Improving a Minibinder for an HD Family Hydrolase

The target is an HD family hydrolase from Cupriavidus necator, possibly one domain of it: MPTRSGLRVNLAHPEPEQFDIRDIALGLARECRYANQLDFHYSVAQHSVIVARHIDPEFALDGLLHDASEAYIRDLPSPLKALLPDYKAVETRIEQAIGVRFGLSPDSDRRIHEQVKAVDRRVAAAERQDLLPPIANPVPLTEDPWHALDGIEPIPEAIVPGATRPRLPASSTCSPNTAIRMFSIQT
The starting binder is a 68-residue minibinder: RDDRVREIRRLLDRLWDFFAENDDDDDFEQAFLKLLQYVLARTKGPDSSDDDPDKYRDTLRKFFDELR

Computed backbone of the complex, before any changes:
């Protein structure tokens, strides 16, 4: 897989030396969450900063890079990942190689991984509350992809858009309800 | 050590405020890169990076100051 740095990443056999922090930063900042279905640019990088703000600061790098594989293999919605076990296997190998490259906590350190996972869910609960539009069609609760967030206390801060871009073809918009009207694109 | 942790927290808080105040995704992308480089250099120490971490912090402060 080609990258901005010119390093080639072997997705079948990822090795730590194939990963550059510049490529990760670029990919995470340009990867929009929720399949780019928000009407405001809301990237994995923005999500990762919020996660890092709510964990123990000694583990900031683990928080900032917890989704770093998504710079390479995209942020797939959880319902889609559940249908693709081979994608999950590739994701795990890439995450492990990135973890070695940047000295992230190993998988055996369950305490750090559990803290990041718990905060990631609390951030997702806030994203659902602050960023997702109302459900327009009835769905069974067991088919709601956000059912796993029921009862999870969101982070105490409301998520507001940090930045907007001139509107690109439909793939670039991630909107909060109110703040986007204040930051709308001008002529 | 403790100074490192406090500086990382301050930069994370400033980058969060930057989200709320800025609508330029290119400025955010560059700020995020410099934050990652700073945190990486500080977490790994000088021996794991040839780059001076203060350079990345100074670039970040410049971005934040230009928006105030």
């Amino acid at each position: 897989m080609p990258t901005r740095s010119g390093l080639r990443v072997n997705l079948a056999h990822p090795e730590p030396e194939q990963f550059d922090i510049r490529d990760i930063a670029l990919g995470l900042a340009r990867e929009c969450r929720y399949a780019n279905q928000l009407d405001f640019h809301y990237s994995v990088a923005q999500h990762s900063v919020i996660v890092a703000r709510h964990i123990d600061p000694e583990f900031a790098l683990d928080g900032l890079l917890h989704d770093a594989s998504e710079a390479y293999i995209r942020d797939l919605p959880s319902p889609l990942k559940a249908l693709l076990p081979d994608y999950k296997a590739v994701e795990t190998r890439i995450e492990q190689a990135i973890g070695v490259r940047f000295g992230l906590s190993p998988d055996s350190d369950r305490r750090i991984h559990e803290q990041v996972k718990a905060v990631d869910r609390r951030v997702a609960a806030a994203e659902r509350q602050d960023l997702l539009p109302p459900i327009a069609n009835p769905v069974p609760l067991t088919e709601d992809p956000w059912h796993a967030l029921d009862g999870i206390e969101p982070i105490p801060e409301a998520i507001v858009p940090g930045a907007t871009r001139p509107r690109l073809p439909a793939s670039s918009t991630c909107s909060p309800n109110t703040a986007i009207r204040m930051f709308s694109i001008q002529t | 050590r403790d100074d490192r942790v406090r500086e990382i927290r301050r930069l994370l808080d400033r980058l969060w405020d930057f989200f709320a105040e800025n609508d330029d995704d290119d400025d955010f992308e560059q700020a995020f890169l410099k934050l990652l480089q700073y945190v990486l250099a500080r977490t790994k120490g000088p021996d794991s990076s040839d780059d001076d971490p203060d350079k990345y912090r100074d670039t970040l402060r410049k971005f934040f100051d230009e928006l105030r």
Every structure and every binding effect described here is computed, presumably a reasonable guess from a structure prediction model, and none has been measured.

1. Round one makes two substitutions in the binder's first helix, L12F and D13P. In the starting design, L12 rests against the target's A52, and D13 forms a salt bridge with the target's R53. Of the two, the running best and the L12F, D13P variant, the better predicted binder of the target is the running best, by a wide margin. The model settles on no reliable pose for the variant, so its new contacts can't be read. P13 can't carry the negative charge that pairs with R53, and proline tends to disrupt a helix, which may be part of the trouble.

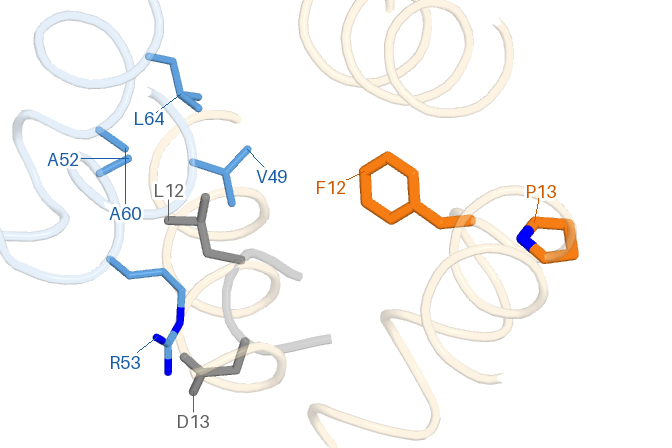
Close-up of L12F and D13P laid onto the earlier design's pose, with old side chains gray, new ones orange, and target residues V49, A52, R53, A60 and L64 blue. Dashes in these pictures mark polar contacts in a single prediction; the text follows the consensus of the predictions, so the two can differ.

2. We return to the starting design and move to the second helix, with E29F and L36Y. E29 lies against the target's A29 and pairs with its R30 through a salt bridge; L36 fills a greasy patch made by the target's I21, A25, L64 and L65. Computationally, the binder carrying E29F and L36Y binds very unfavorably compared with the running best. Again there is no trustworthy pose to inspect. A likely contributor is the loss of the negative charge facing R30, along with a polar hydroxyl brought to a greasy patch.

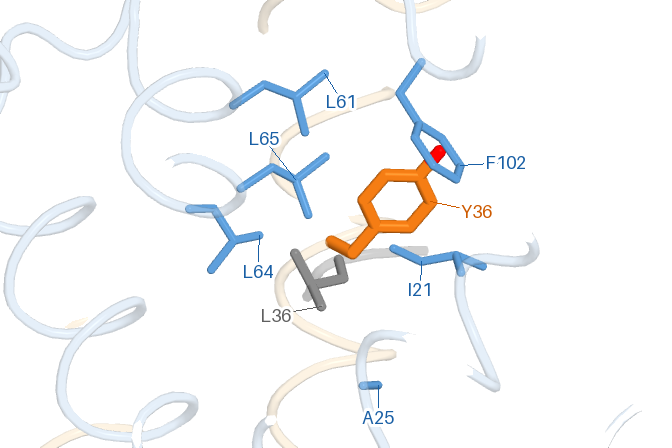
Close-up of L36Y with target residues I21, A25, L61, L64, L65 and F102.

3. Still on the starting design, this round pairs L12A in the first helix with F28Y in the second. L12 touches the target's A52, while F28 lies over the target's A45 and Q46. Upon L12A and F28Y, the complex with the target is predicted to form far less readily. The model can't place this variant confidently either, so the contacts leave the result unexplained. One plausible factor is that alanine gives up most of leucine's greasy surface.

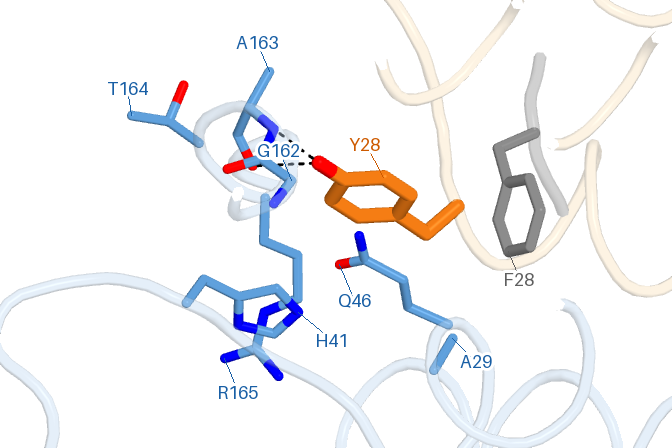
Close-up of F28Y with target residues A29, H41, Q46, G162, A163, T164 and R165.

4. Next come L40I and T43Q, near the end of the second helix. L40 packs against the target's I21 and F102, and T43 against its L61. Of the two, the running best and the L40I, T43Q variant, the better predicted binder of the target is the variant, so both substitutions carry forward. I40 keeps its two neighbors and adds L61; Q43 still touches L61. Elsewhere L12 gains R53, while V39 lets go of L64. Isoleucine stays greasy among greasy neighbors, which probably suits this spot, though the pair can't be separated.

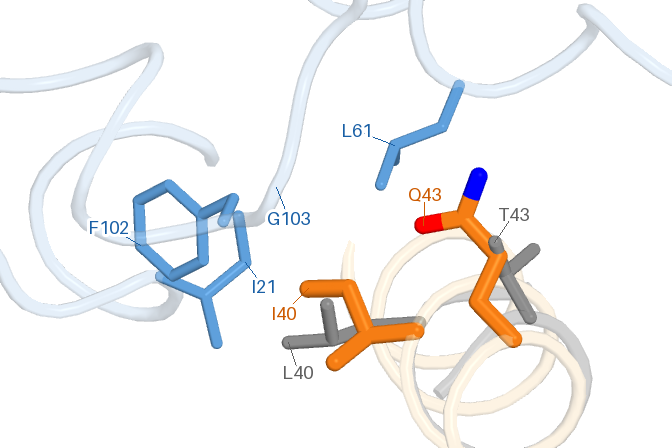
Close-up of L40I and T43Q with target residues I21, L61, F102 and G103.

5. On that new background we try R9E in the first helix and F32L in the second. R9's side chain hydrogen-bonds to the backbone of the target's R53. F32 sits in a pocket formed by the target's A25, L28, A45 and V49. Computationally, the binder carrying R9E and F32L binds very unfavorably compared with the running best. E9 now leans on P57 instead, and L32 keeps only A25. Leucine is smaller than phenylalanine and lacks its flat ring, so it may fill the pocket poorly.

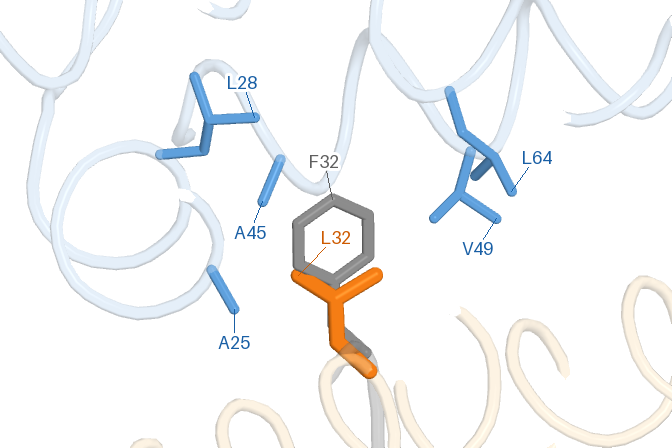
Close-up of F32L with target residues A25, L28, A45, V49 and L64.

6. The same pocket is tested again with F32Y, now alongside L33I, its neighbor in the second helix. F32 has the four contacts just described; L33 touches the target's I21, R22 and A25. Upon F32Y and L33I, the complex with the target is predicted to form less readily. Y32 holds A25, A45 and V49 but loses L28, and I33 keeps only A25. Tyrosine preserves the ring but adds a polar hydroxyl, perhaps unwelcome among greasy side chains.

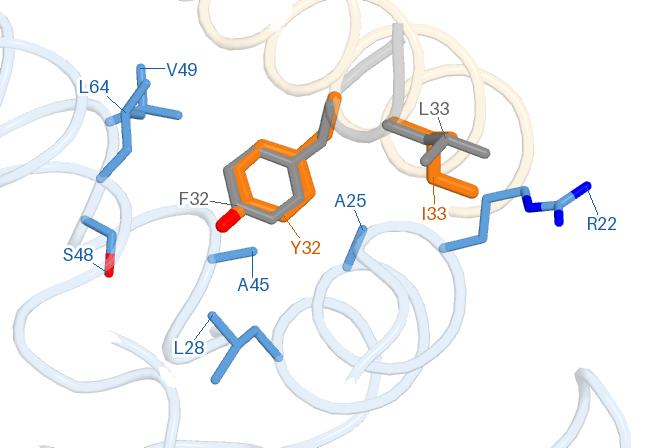
Close-up of F32Y and L33I with target residues R22, A25, L28, A45, S48, V49 and L64.

7. Here the substitutions are L12W in the first helix and Q43S in the second. In the running best, L12 packs on the target's A52 and R53, and Q43 on its L61. Of the two, the running best and the L12W, Q43S variant, the better predicted binder of the target is the running best, by a wide margin. The binder shifts on the surface: W12 meets A60 instead, S43 hardly reaches L61, and F19 loses Q46 and G162. Tryptophan is much larger than leucine, and may simply not fit where L12 sat.

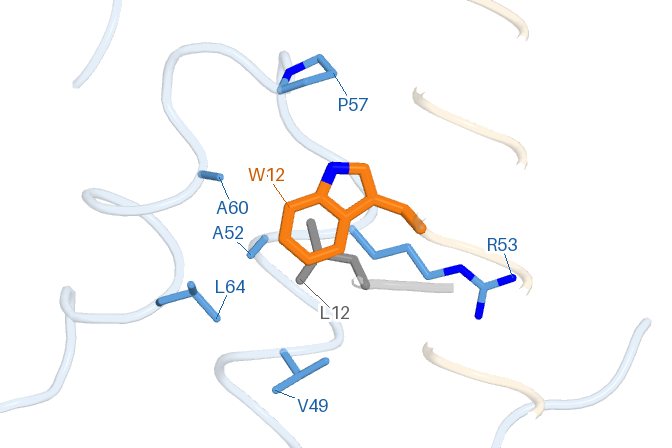
Close-up of L12W with target residues V49, A52, R53, P57, A60 and L64.

8. Now F19M, near the end of the first helix, comes together with F32A. F19 covers the target's Q46 and G162; F32 occupies its pocket of A25, L28, A45 and V49. Computationally, the binder carrying F19M and F32A binds very unfavorably compared with the running best. No dependable pose emerges, so there are no new contacts to describe. Both rings are gone, and alanine in particular leaves little side chain to fill a greasy pocket.

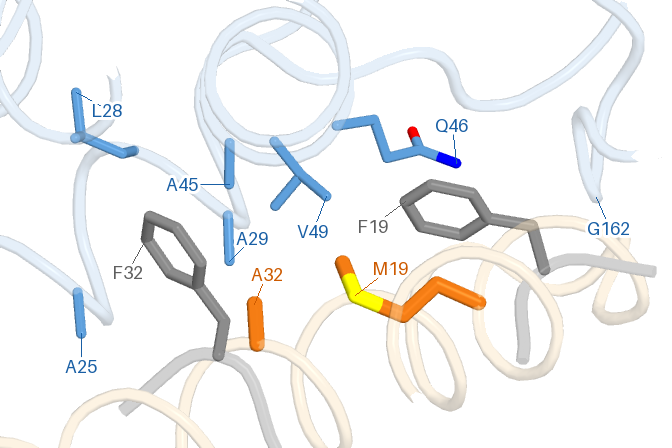
Close-up of F19M and F32A laid onto the earlier design's pose, with target residues A25, L28, A29, A45, Q46, V49 and G162.

9. F19 is revisited with F19Y, joined by L35Q in the second helix. F19 again starts on the target's Q46 and G162, and L35 on its L64. Upon F19Y and L35Q, the complex with the target is predicted to form far less readily. The pose is too uncertain to interpret. A polar glutamine replacing a leucine beside the greasy L64 is one reasonable suspect, but we can't divide the blame.

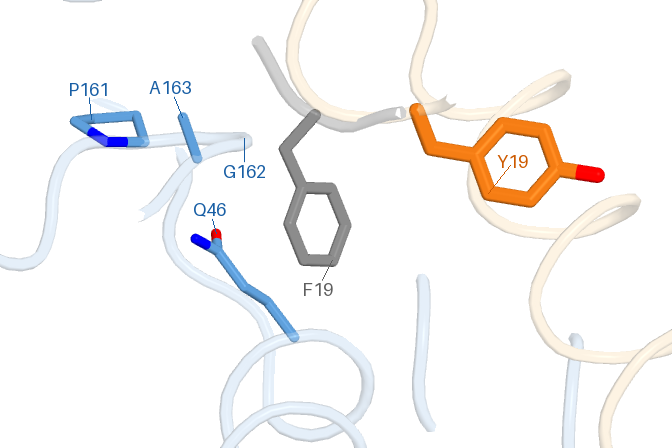
Close-up of F19Y with target residues Q46, P161, G162 and A163.

10. This round combines R9Y with V39F. R9 hydrogen-bonds through its side chain to the backbone of the target's R53, and V39, in the second helix, packs on the target's L61. Of the two, the running best and the R9Y, V39F variant, the better predicted binder of the target is the running best. Yet Y9 finds a hydrogen bond to the backbone of I55 and leans on P57, while F39 touches A60, L61 and L64. Contacts are lost around F19, D25 and F28, but the contact list as a whole doesn't explain the drop.

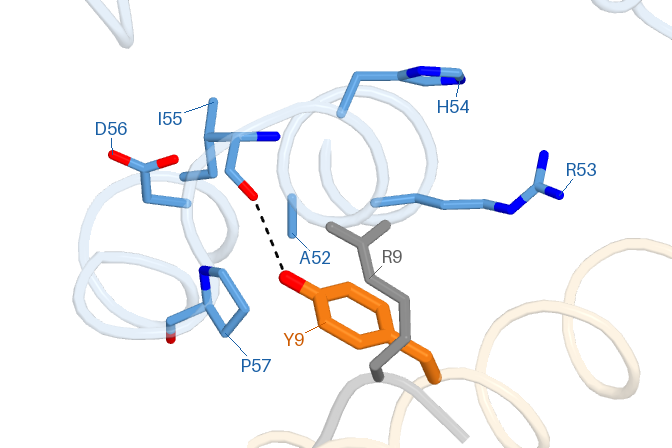
Close-up of R9Y with target residues A52, R53, H54, I55, D56 and P57.

11. V39 changes again, to V39Y, with a small trim in the first helix, I8V. V39 rests on the target's L61; I8 only grazes P57 and A60. Computationally, the binder carrying I8V and V39Y binds unfavorably compared with the running best. V8 still grazes A60, and Y39 touches A60 as well as L61, but Q43 loses L61. A larger ring at position 39 may crowd its neighbors, an idea that would also fit V39F.

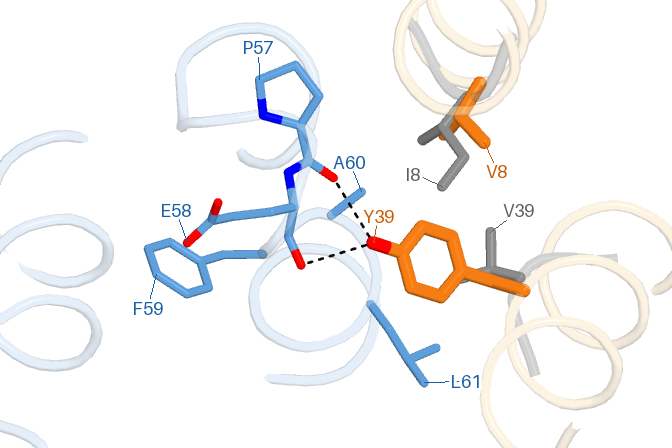
Close-up of V39Y and I8V, the old binder laid onto the new pose, with target residues P57, E58, F59, A60 and L61.

12. We now take E29R and F32Y together. E29 packs on the target's L26 and A29 and forms its salt bridge with R30; F32 fills the A25, L28, A45 and V49 pocket. Upon E29R and F32Y, the complex with the target is predicted to form less readily. Y32 keeps all four contacts and adds a hydrogen bond to the backbone of L64. R29, however, puts a positive charge near the positive R30, and that repulsion is a likely cost.

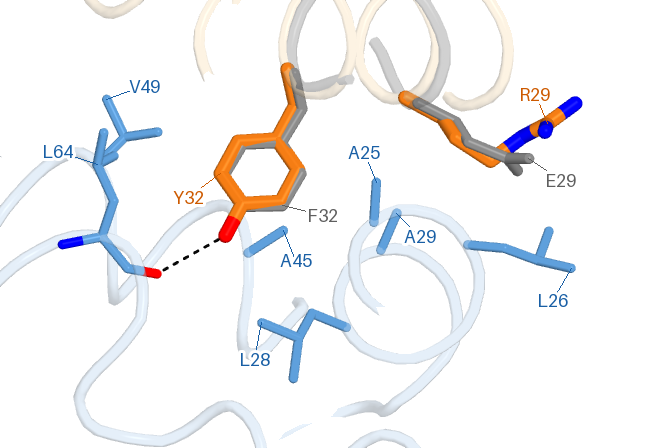
Close-up of F32Y and E29R with target residues A25, L26, L28, A29, A45, V49 and L64.

13. The next pair is L12I and F32M. L12 begins on the target's A52 and R53, F32 in its usual pocket. Of the two, the running best and the L12I, F32M variant, the better predicted binder of the target is the running best, by a wide margin. I12 keeps both contacts, whereas M32 holds A45 and V49 but loses A25 and L28. Methionine is greasy but has no ring, which may leave the pocket less well filled.

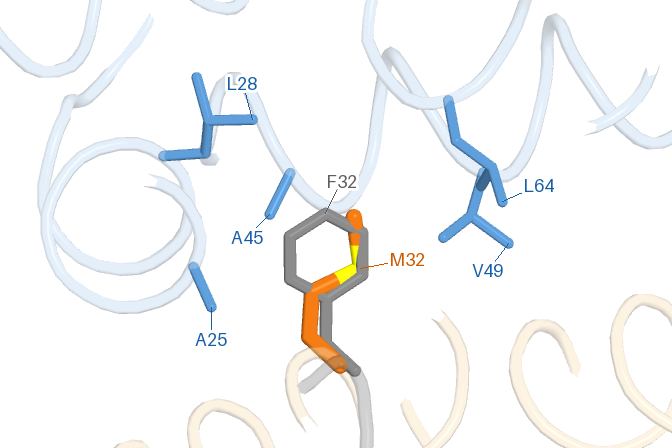
Close-up of F32M with target residues A25, L28, A45, V49 and L64.

14. Attention turns to W16Q and A20V, both in the first helix. W16 spreads over the target's I50, R53, I155 and E157; A20 makes no steady contact. Computationally, the binder carrying W16Q and A20V binds favorably compared with the running best, and both substitutions are kept. The pose shifts: Q16 retains only R53, and V20 gains V160. F19, D25 and F28 lose the same contacts as in the R9Y, V39F round, so those losses alone don't decide an outcome. V20's added greasy surface against V160 may help.

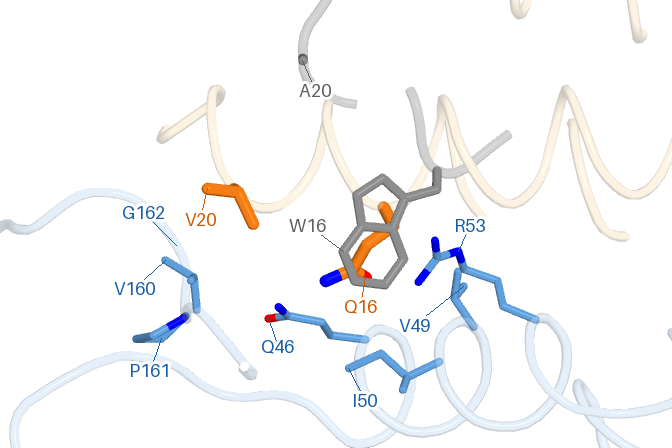
Close-up of W16Q and A20V with target residues Q46, V49, I50, R53, V160, P161 and G162.

15. Building on that, we introduce V5K and E21R at opposite ends of the first helix. V5 packs on the target's P57, and E21 has no steady contact. Upon V5K and E21R, the complex with the target is predicted to form more readily, and both substitutions stay. K5 still touches P57 and now forms salt bridges with D56 and E58; the binder's R1 also pairs with E58. Positive charge facing this acidic pair is the likely gain. R21 still touches nothing steadily, so its contribution is unclear.

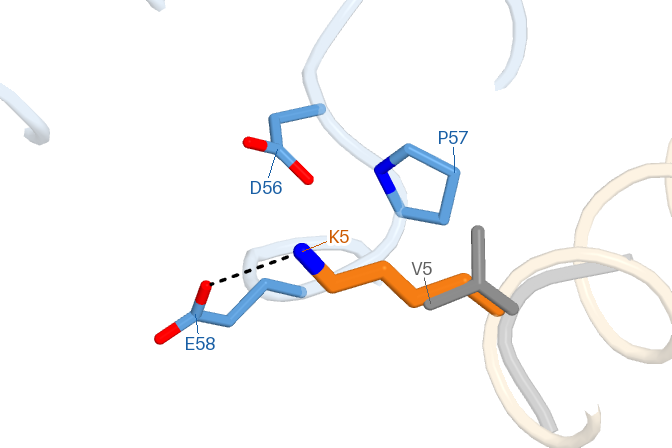
Close-up of V5K with target residues D56, P57 and E58.

16. This round brings E29L and F32Q to the second helix. E29 packs on the target's A29 and R30 and holds the salt bridge with R30, while F32 fills its pocket of A25, L28, A45 and V49. Of the two, the running best and the E29L, F32Q variant, the better predicted binder of the target is the running best, by a wide margin. No pose is secure enough to read. L29 can't pair with R30's charge, and a polar glutamine is a poor match for a greasy pocket.

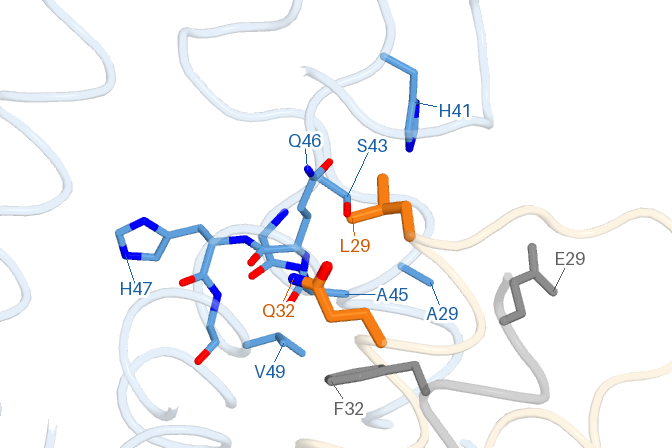
Close-up of F32Q and E29L laid onto the earlier design's pose, with target residues A29, H41, S43, V44, A45, Q46, H47, S48 and V49.

The overall best is therefore the design from round fifteen, carrying V5K, W16Q, A20V, E21R, L40I and T43Q. It is predicted to bind far better than the starting design.

The final binder: RDDRKREIRRLLDRLQDFFVRNDDDDDFEQAFLKLLQYVIARQKGPDSSDDDPDKYRDTLRKFFDELR

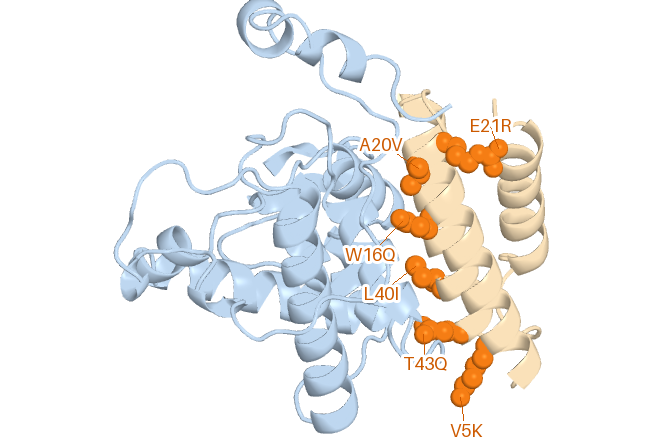
The whole final complex, with the target pale blue, the binder pale orange, and the side chains that differ from the start shown as orange spheres.

So what does this target want from a binder? The predictions favor a greasy second helix, with F32 at its center, set among the target's A25, L28, A45 and V49. Leucine, methionine, alanine, glutamine and tyrosine all appear there in losing variants, though always with a partner substitution, and the tyrosine pairs lose less heavily. Around it, L33, L35 and L36 cover I21, A25, L64 and L65, while I40 reaches I21, L61 and F102. At position 39, valine is favored over the larger rings tried.

Charge should match the target. The predictions favor an acid at position 29 facing R30, D13 facing R53, and a lysine at position 5 facing D56 and E58. Avoid placing a positive charge beside R30.

On the first helix, keep L12 and F19, since every variant that changed them fell well behind, again in pairs. Position 16 is more forgiving: glutamine is accepted in place of tryptophan when V20 comes with it. Finally, don't simply count contacts. Some variants gained them and were still predicted to bind worse.